# Fitting a nanobody to a Helicobacter MPN domain protein

A surface that mixes greasy and charged groups poses a double problem: a binder must shield the nonpolar side chains from water without leaving polar ones buried and unpaired. Our site, on an MPN domain-containing protein from Helicobacter, was such a surface, with leucines and an arginine on a helix and phenylalanines beside a glutamate in a loop.

Target sequence: MQLLIPSPLWEQILAHAKSQAPKECCGYMLGRSEGESNILTHFYAMSNIHPQPKEHFSFSPAEQLKVLREFSHLQIIGIYHSHPHSKPIPSQEDRAFMFFETYSNLIISLQGGISFASYRKINQEVQSESVKIYNTL

Starting nanobody: DVQLQASGGGSVQAGGSLRLSCVASQNVSSFEITGWYRQVPGSQRERVALIFNGNPVYAGSVEGRFTISRDNAKNSIYLQMNNLKPEDSAVYYCRAEGRKDYWGQGTQVTVSS

In silico complex, binder last:
């Protein structure tokens, strides 16, 4: 299992996370799946509509519908969100939010610098996956 | 696990109509996302129409011509396809996305000019 991210898209996702701190940022990852690899080709920065956005995130239903309409030629391969003040380890709430087994769940931490991890929930178990950030030149 | 049985494909002239059906072996309302995809040979599957949180969502190329519906009592998902065009020719797959992801076997739609 792995998540492949082109370096330019990684930089944009990271910029989104930094721009929203101290609030959690969130978004959709879109692209294609090949075997056990999720390949990012596009992302959509989502609004965090949670009433307590420093420690939580929630998607806007209207934005979810917009993504589904606008990107019908791309697969949703997962979600990302940020932990401005904690490690890139899923909370109990994050684990409950991991519903679709086909999704990569990327967590970006800004605590003490930049760190990240990605997870999939398979057979009710949260499992880490490798993240490969690659140059497209 | 969940079985999806797609049917209702066939051949029709441009401007015609078809209705696709997908019968699930379990309650379709237990899935977060249900709907229809299509694939032309040599291309990736694309979303055609789906139901998300009770809301129908359509690809721009089919909006106004196709209608998705769900009958929870019959565990079925339908796609009414009107004013069919040759570019609608594809294999149509139903999909149910919950915790796990399930696909139907597909049904061929062929639209001749």
């Amino acid at each position: 299992m792995q998540l492949l991210i082109p370096s330019p898209l990684w930089e944009q996702i990271l910029a989104h996370a930094k721009s929203q701190a101290p609030k959690e940022c969130c978004g959709y990852m879109l692209g294609r799946s090949e075997g056990e690899s999720n390949i990012l080709t596009h992302f959509y920065a989502m609004s965090n509509i949670h009433p307590q956005p420093k420690e939580h995130f929630s998607f806007s239903p209207a934005e979810q519908l917009k993504v589904l309409r606008e990107f019908s030629h791309l697969q949703i391969i997962g979600i990302y969100h940020s932990h401005p003040h904690s490690k890139p380890i899923p909370s109990q709430e994050d684990r409950a939010f991991m519903f679709f087994e086909t999704y990569s769940n990327l967590i970006i931490s800004l605590q003490g610098g930049i760190s990240f991890a990605s997870y999939r929930k398979i057979n009710q178990e949260v499992q880490s996956e490798s993240v490969k950030i690659y140059n497209t030149l | 696990d969940v079985q999806l049985q797609a049917s209702g494909g066939g051949s029709v002239q441009a401007g015609g109509s078809l209705r696709l059906s997908c019968v699930a072996s379990q309650n379709v309302s237990s899935f977060e996302i249900t709907g229809w995809y299509r694939q032309v040979p040599g291309s990736q599957r694309e979303r055609v129409a789906l139901i998300f949180n009770g809301n129908p969502v359509y690809a721009g190329s089919v909006e106004g011509r196709f209608t998705i519906s769900r009958d929870n009592a019959k565990n079925s998902i339908y796609l009414q396809m009107n004013n069919l065009k040759p570019e609608d020719s594809a294999v149509y797959y139903c999909r149910a996305e919950g915790r796990k992801d399930y696909w139907g076997q597909g049904t061929q739609v062929t639209v001749s000019s």

All structures and binding outcomes here were predictions drawn from modelled interfaces, not measurements. Residues are numbered sequentially along each chain, rather than by an antibody scheme.

At the start, the binder's CDR2 lay against the target helix around Leu65 and Leu68, while CDR1 and CDR3 met the target loop from Phe99 to Thr102. In the binder's framework, Arg47 hydrogen-bonded to target backbone and Glu63 paired with target Arg69. Each round edited the baseline, meaning the best design so far.

## Round 1: E32K + K100R

These edits were predicted to destabilize the complex. Binder Glu32 in CDR1 had rested on target Phe99 and Phe100, and binder Lys100 in CDR3 had formed a salt bridge with target Glu101. The variant could not be placed reliably on the target, so its contacts offered no explanation, and the starting design remained the baseline.

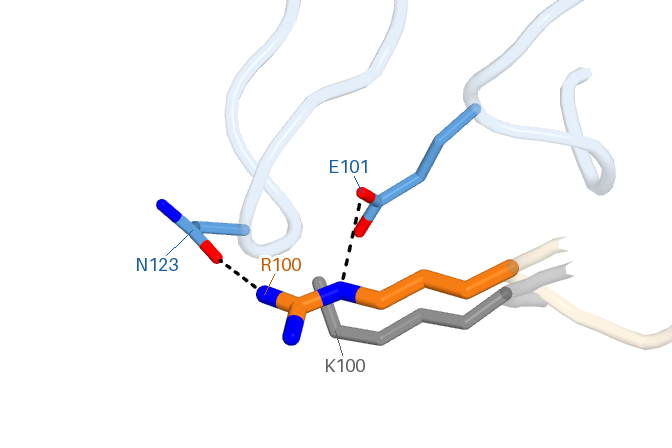
K100R near target Glu101 and Asn123, with the old side chain gray, the new one orange and target residues blue. Each close-up shows one of several predicted models, with close polar atoms joined by dashes; a bond that most other predictions lack is treated as absent in the text.

## Round 2: E32N + F52W + N55Y

This variant was expected to be a stronger binder and became the baseline. In CDR2, Trp52 kept the phenylalanine's contacts with target Gln64, Leu65 and Leu68 and also reached Pro61. Binder Asn32 touched target Phe99 but no longer Phe100, while Tyr55 lost the asparagine's contact with target Leu65. The broader indole ring plausibly covered more of the helix, but no edit could be credited individually.

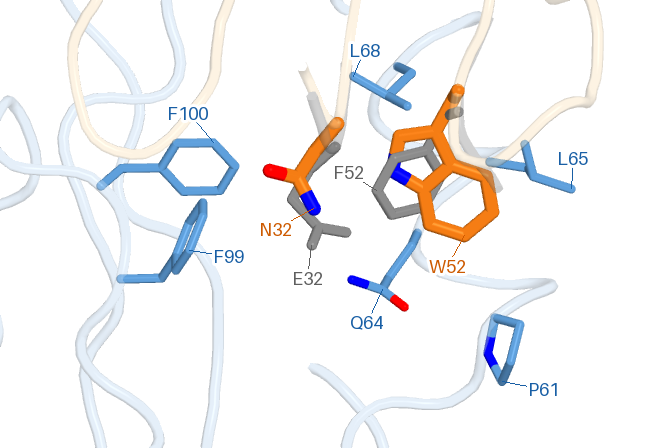
F52W and E32N with target Pro61, Gln64, Leu65, Leu68, Phe99 and Phe100.

## Round 3: K100R

Alone, K100R was predicted to destabilize the complex, and it was dropped. Binder Arg100 preserved the salt bridge to target Glu101 and hydrogen-bonded to Asn123, but lost the lysine's packing against Glu101. Charge was apparently not the whole requirement: lysine's slender chain may have fitted better than a flat guanidinium group.

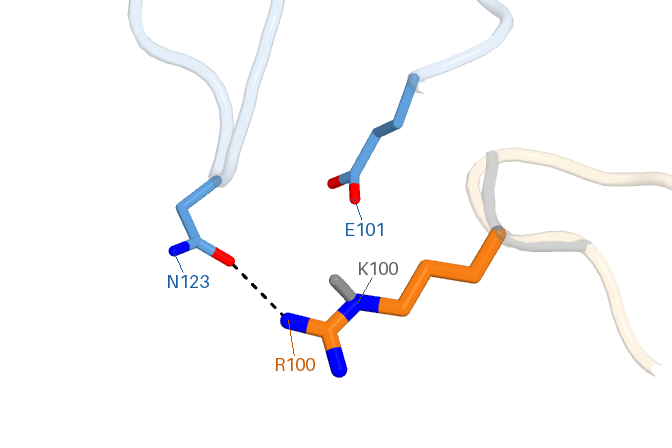
K100R beside target Glu101 and Asn123.

## Round 4: Y58S

Predicted stability was essentially unchanged by Y58S, so the baseline stood. Tyrosine and serine at this CDR2 position both only grazed target Arg69, suggesting that the ring contributed little to the interface.

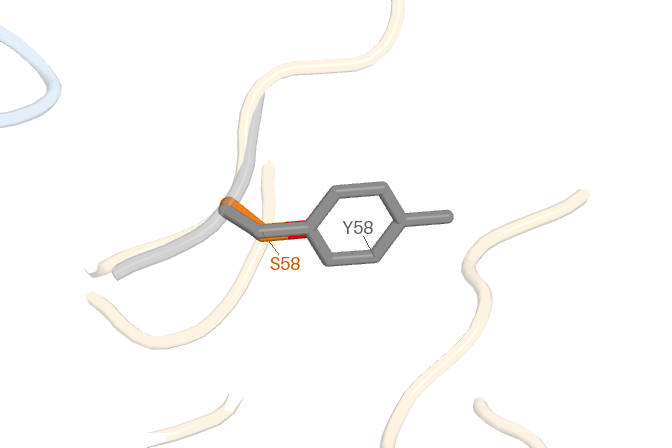
Y58S, with no target residue close enough to be drawn.

## Round 5: L50F + D101G

A much weaker binder was expected from this pair, which was discarded. In CDR2, Phe50 packed against target Leu68, which the leucine had only brushed. In CDR3, Gly101 lost the aspartate's light contact with target Thr102, and the salt bridge from binder Lys100 to target Glu101 disappeared. Glycine may have loosened the loop, although crowding by the new ring could not be excluded.

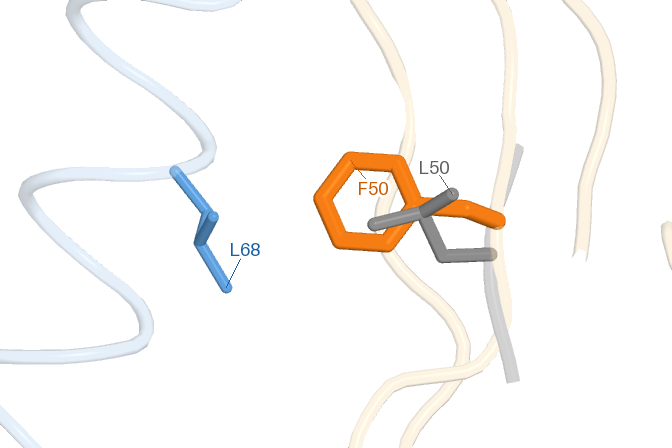
L50F next to target Leu68.

## Round 6: I33M

I33M was predicted to stabilize the complex and joined the baseline. Binder Ile33 in CDR1 had scarcely reached target Phe100, whereas Met33 packed against it. Methionine is longer and unbranched, and its polarizable sulfur suits aromatic rings. That fit seemed to outweigh the loss of binder Arg47's hydrogen bond to the backbone of target Leu74.

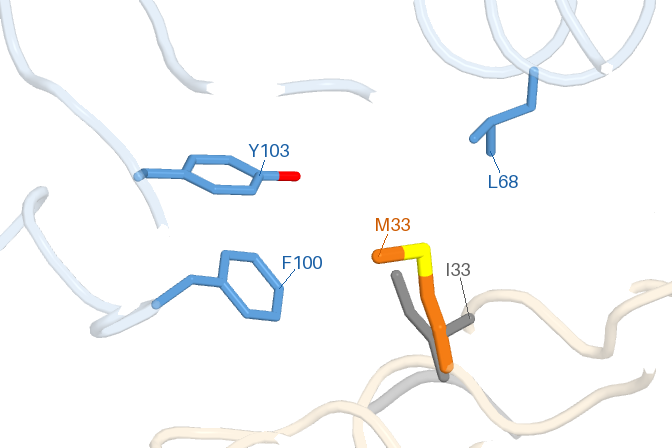
I33M among target Leu68, Phe100 and Tyr103.

## Round 7: N32R + Y58I + R99K

Together these edits gave what was expected to be a weaker binder, and none was kept. Binder Arg32 lay on target Phe99 and Phe100, as Asn32 did in this baseline, and Ile58 remained marginal to target Arg69. Binder Lys99 in CDR3 kept the backbone hydrogen bond with target Glu101 but shifted its packing from Glu101 to Phe99. Such modest changes did not identify a cause.

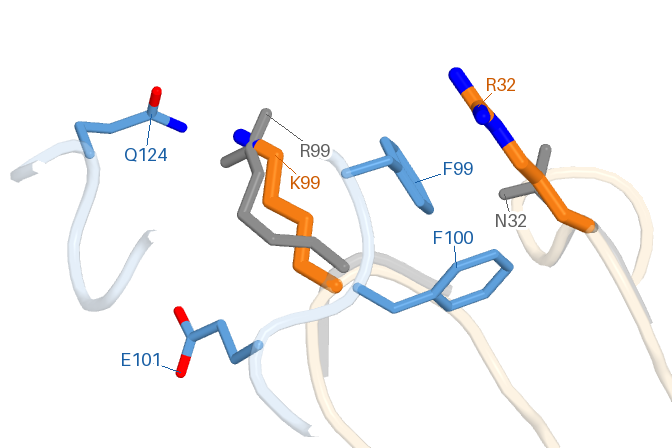
R99K and N32R with target Phe99, Phe100, Glu101 and Gln124.

## Round 8: D101T

The prediction for D101T was a destabilized complex, so the aspartate stayed. In this baseline binder Asp101 packed against target Thr102, which threonine hardly touched. Binder Glu97 gained contact with target Phe100, apparently without compensating. Threonine's branched shape or its lack of charge may have suited this part of CDR3 less well.

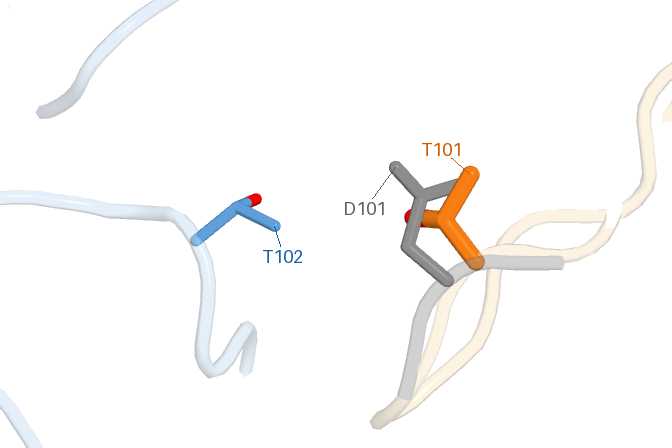
D101T beside target Thr102.

## Round 9: W52R + R95I + K100R

This combination was predicted to destabilize the complex severely and was rejected. No trustworthy bound arrangement emerged. The edits removed binder Trp52 from the target helix, replaced binder Arg95, which had skimmed target Gln75, and repeated the unfavorable K100R. Putting a charge where an indole had covered leucines was a plausible further cost, but was not tested alone.

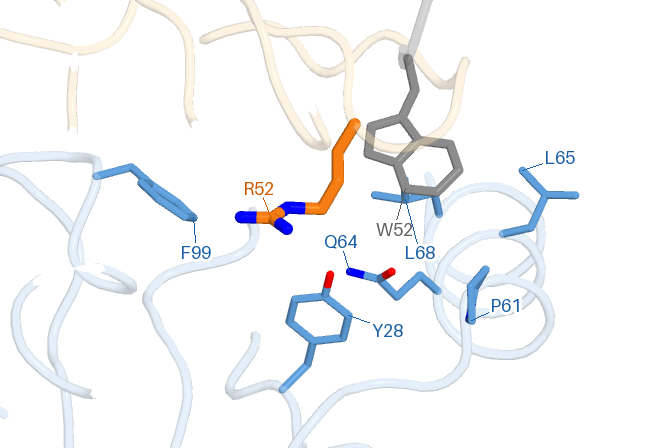
W52R with target Tyr28, Pro61, Gln64, Leu65, Leu68 and Phe99.

## Round 10: N32D

The N32D variant was expected to bind about as well as the baseline, which kept its asparagine. Binder Asp32 lay against target Phe99 and Phe100 just as Asn32 had. The two side chains have nearly the same shape, and the added negative charge seemed to matter little.

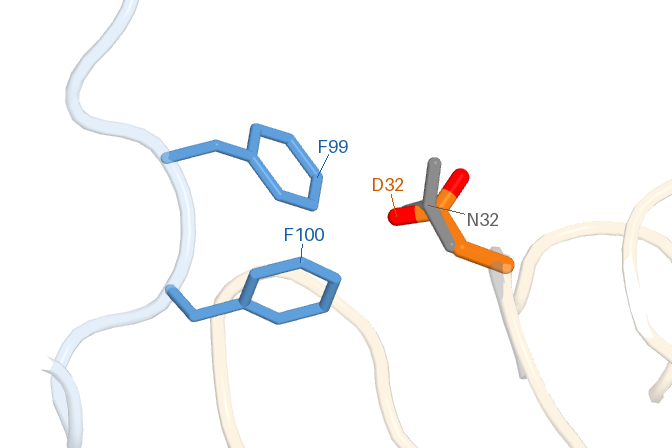
N32D against target Phe99 and Phe100.

## Round 11: Y58S + R99S

This pair was predicted to stabilize the complex and was carried forward. Binder Ser58 still only grazed target Arg69. Binder Ser99 gave up the arginine's contacts with target Glu101 and formed a backbone hydrogen bond with target Phe99.

Elsewhere, binder Arg47 gained hydrogen bonds to the backbone of target Val67 and Leu74, and binder Gly60 bonded backbone to backbone with target Arg69, while Asn32, Leu50 and Lys100 of the binder each lost some packing. Since Y58S had been neutral on an earlier baseline, R99S was the likelier contributor, perhaps by letting the interface settle differently.

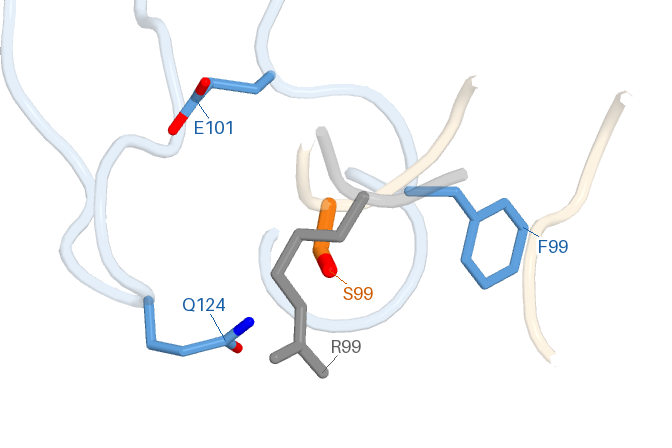
R99S near target Phe99, Glu101 and Gln124.

## Round 12: E97S

With E97S, the design was expected to be a far weaker binder, so Glu97 was retained in CDR3. Serine still touched target Phe100, but the backbone bonds from binder Gly98 to target Glu101, Ser99 to target Phe99, and Arg47 to target Val67 vanished. Binder Ser99 bonded to target Glu101 instead, and other gains, including a salt bridge from binder Glu63 to target Arg69, did not compensate. The glutamate may have helped hold CDR3 in register.

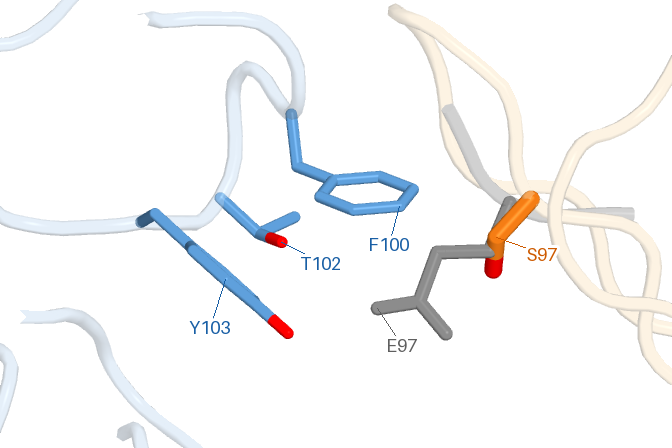
E97S with target Phe100, Thr102 and Tyr103.

## Round 13: W52F + G98L + D101G

Strong destabilization was predicted for these edits, and the baseline held. Binder Phe52 no longer reached target Pro61. Binder Leu98 lost the glycine's backbone bond to target Glu101 and only brushed Phe99 and Phe100, while Gly101 lost contact with target Thr102. Blame could not be divided, but binder Lys100's salt bridge broke again, as in the earlier variant containing D101G.

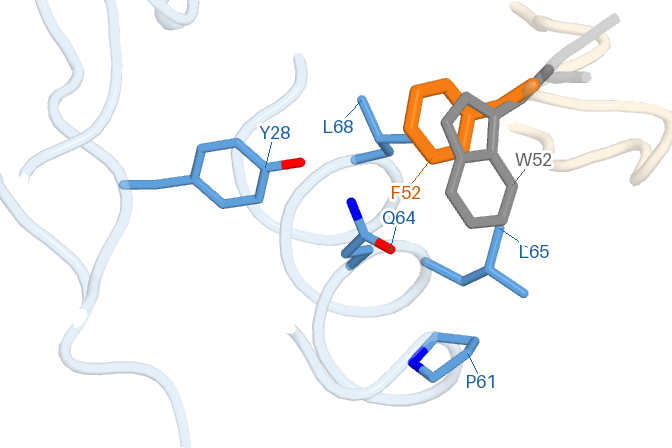
W52F with target Tyr28, Pro61, Gln64, Leu65 and Leu68.

## Round 14: V57A

This small truncation was expected to make a much weaker binder and was not adopted. Binder Val57 in CDR2 had packed against target Leu65 and Arg69, which alanine could scarcely reach. Hydrogen bonds from binder Arg47, Gly60 and Gly98 to target backbone were also lost, despite new packing by binder Leu50, Tyr55 and Lys100. Valine's methyl groups probably helped seat the nanobody on the helix.

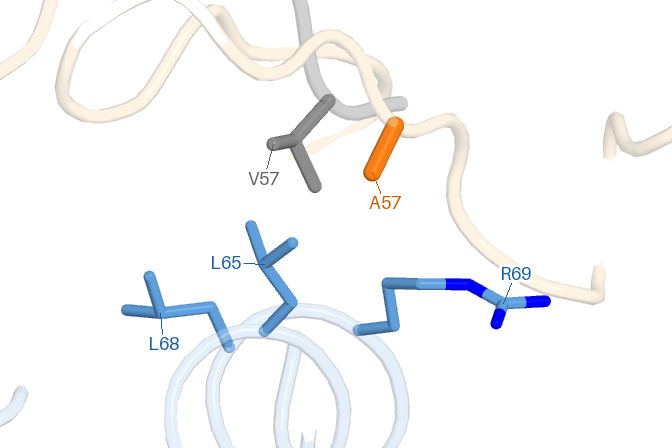
V57A facing target Leu65, Leu68 and Arg69.

## Round 15: S99Y

A more stable complex was predicted for S99Y, which entered the baseline. Binder Tyr99 kept the backbone bond to target Phe99, while binder Asn32 regained packing on Phe99 and binder Lys100 on target Glu101. The ring made no clear target contact of its own, so it may have acted indirectly by steadying CDR3.

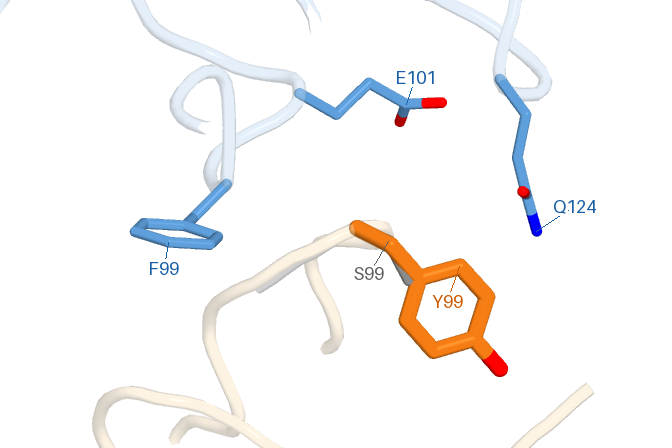
S99Y near target Phe99, Glu101 and Gln124.

## Round 16: G98D

G98D was predicted to destabilize the complex greatly and was set aside. Binder Asp98 packed on target Phe99 but lost the glycine's backbone bond to target Glu101. The bonds from binder Tyr99 to target Phe99 and Arg47 to target Val67 went too, despite extra packing on target Leu68 and Ser72. As with leucine here, a side chain seemed to obstruct a backbone arrangement that glycine allowed.

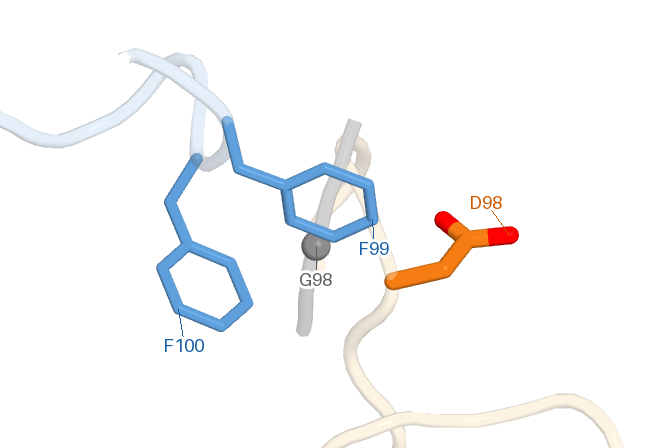
G98D beside target Phe99 and Phe100.

## What this target wanted

The best design came from round 15 and carried E32N + I33M + F52W + N55Y + Y58S + R99Y. It had a confidently modelled interface and was expected to be a far stronger binder than the start.

Final nanobody: DVQLQASGGGSVQAGGSLRLSCVASQNVSSFNMTGWYRQVPGSQRERVALIWNGYPVSAGSVEGRFTISRDNAKNSIYLQMNNLKPEDSAVYYCRAEGYKDYWGQGTQVTVSS

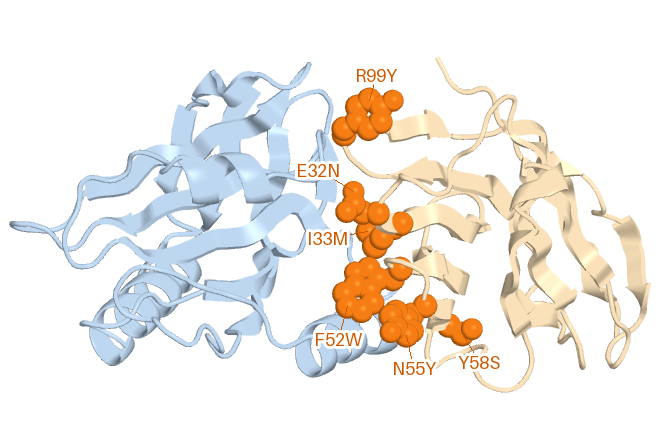
The whole final complex, with the target pale blue, the binder pale orange and side chains that differ from the start as orange spheres.

On the target helix, the predictions favored nonpolar cover: binder Val57 against Leu65 and Arg69, and Trp52 across Pro61, Gln64, Leu65 and Leu68, though the tryptophan was never tested alone. The binder's Arg47, Gly60 and Glu63 supplied polar anchors but were never edited.

At the target loop, they favored a flexible, nonpolar Met33 on the binder to meet target Phe100. In CDR3 they favored Glu97, a glycine at 98 and a tyrosine at 99 that bonded through their backbones, Lys100 for target Glu101, and Asp101 against target Thr102. Binder position 32 accepted asparagine or aspartate, and 58 tolerated tyrosine or serine.

The predictions argued against shortening binder residues 57 or 97, adding a side chain at 98, or replacing Lys100 or Asp101. Extra packing did not rescue variants that disrupted the backbone hydrogen bonds between CDR3 and the target loop.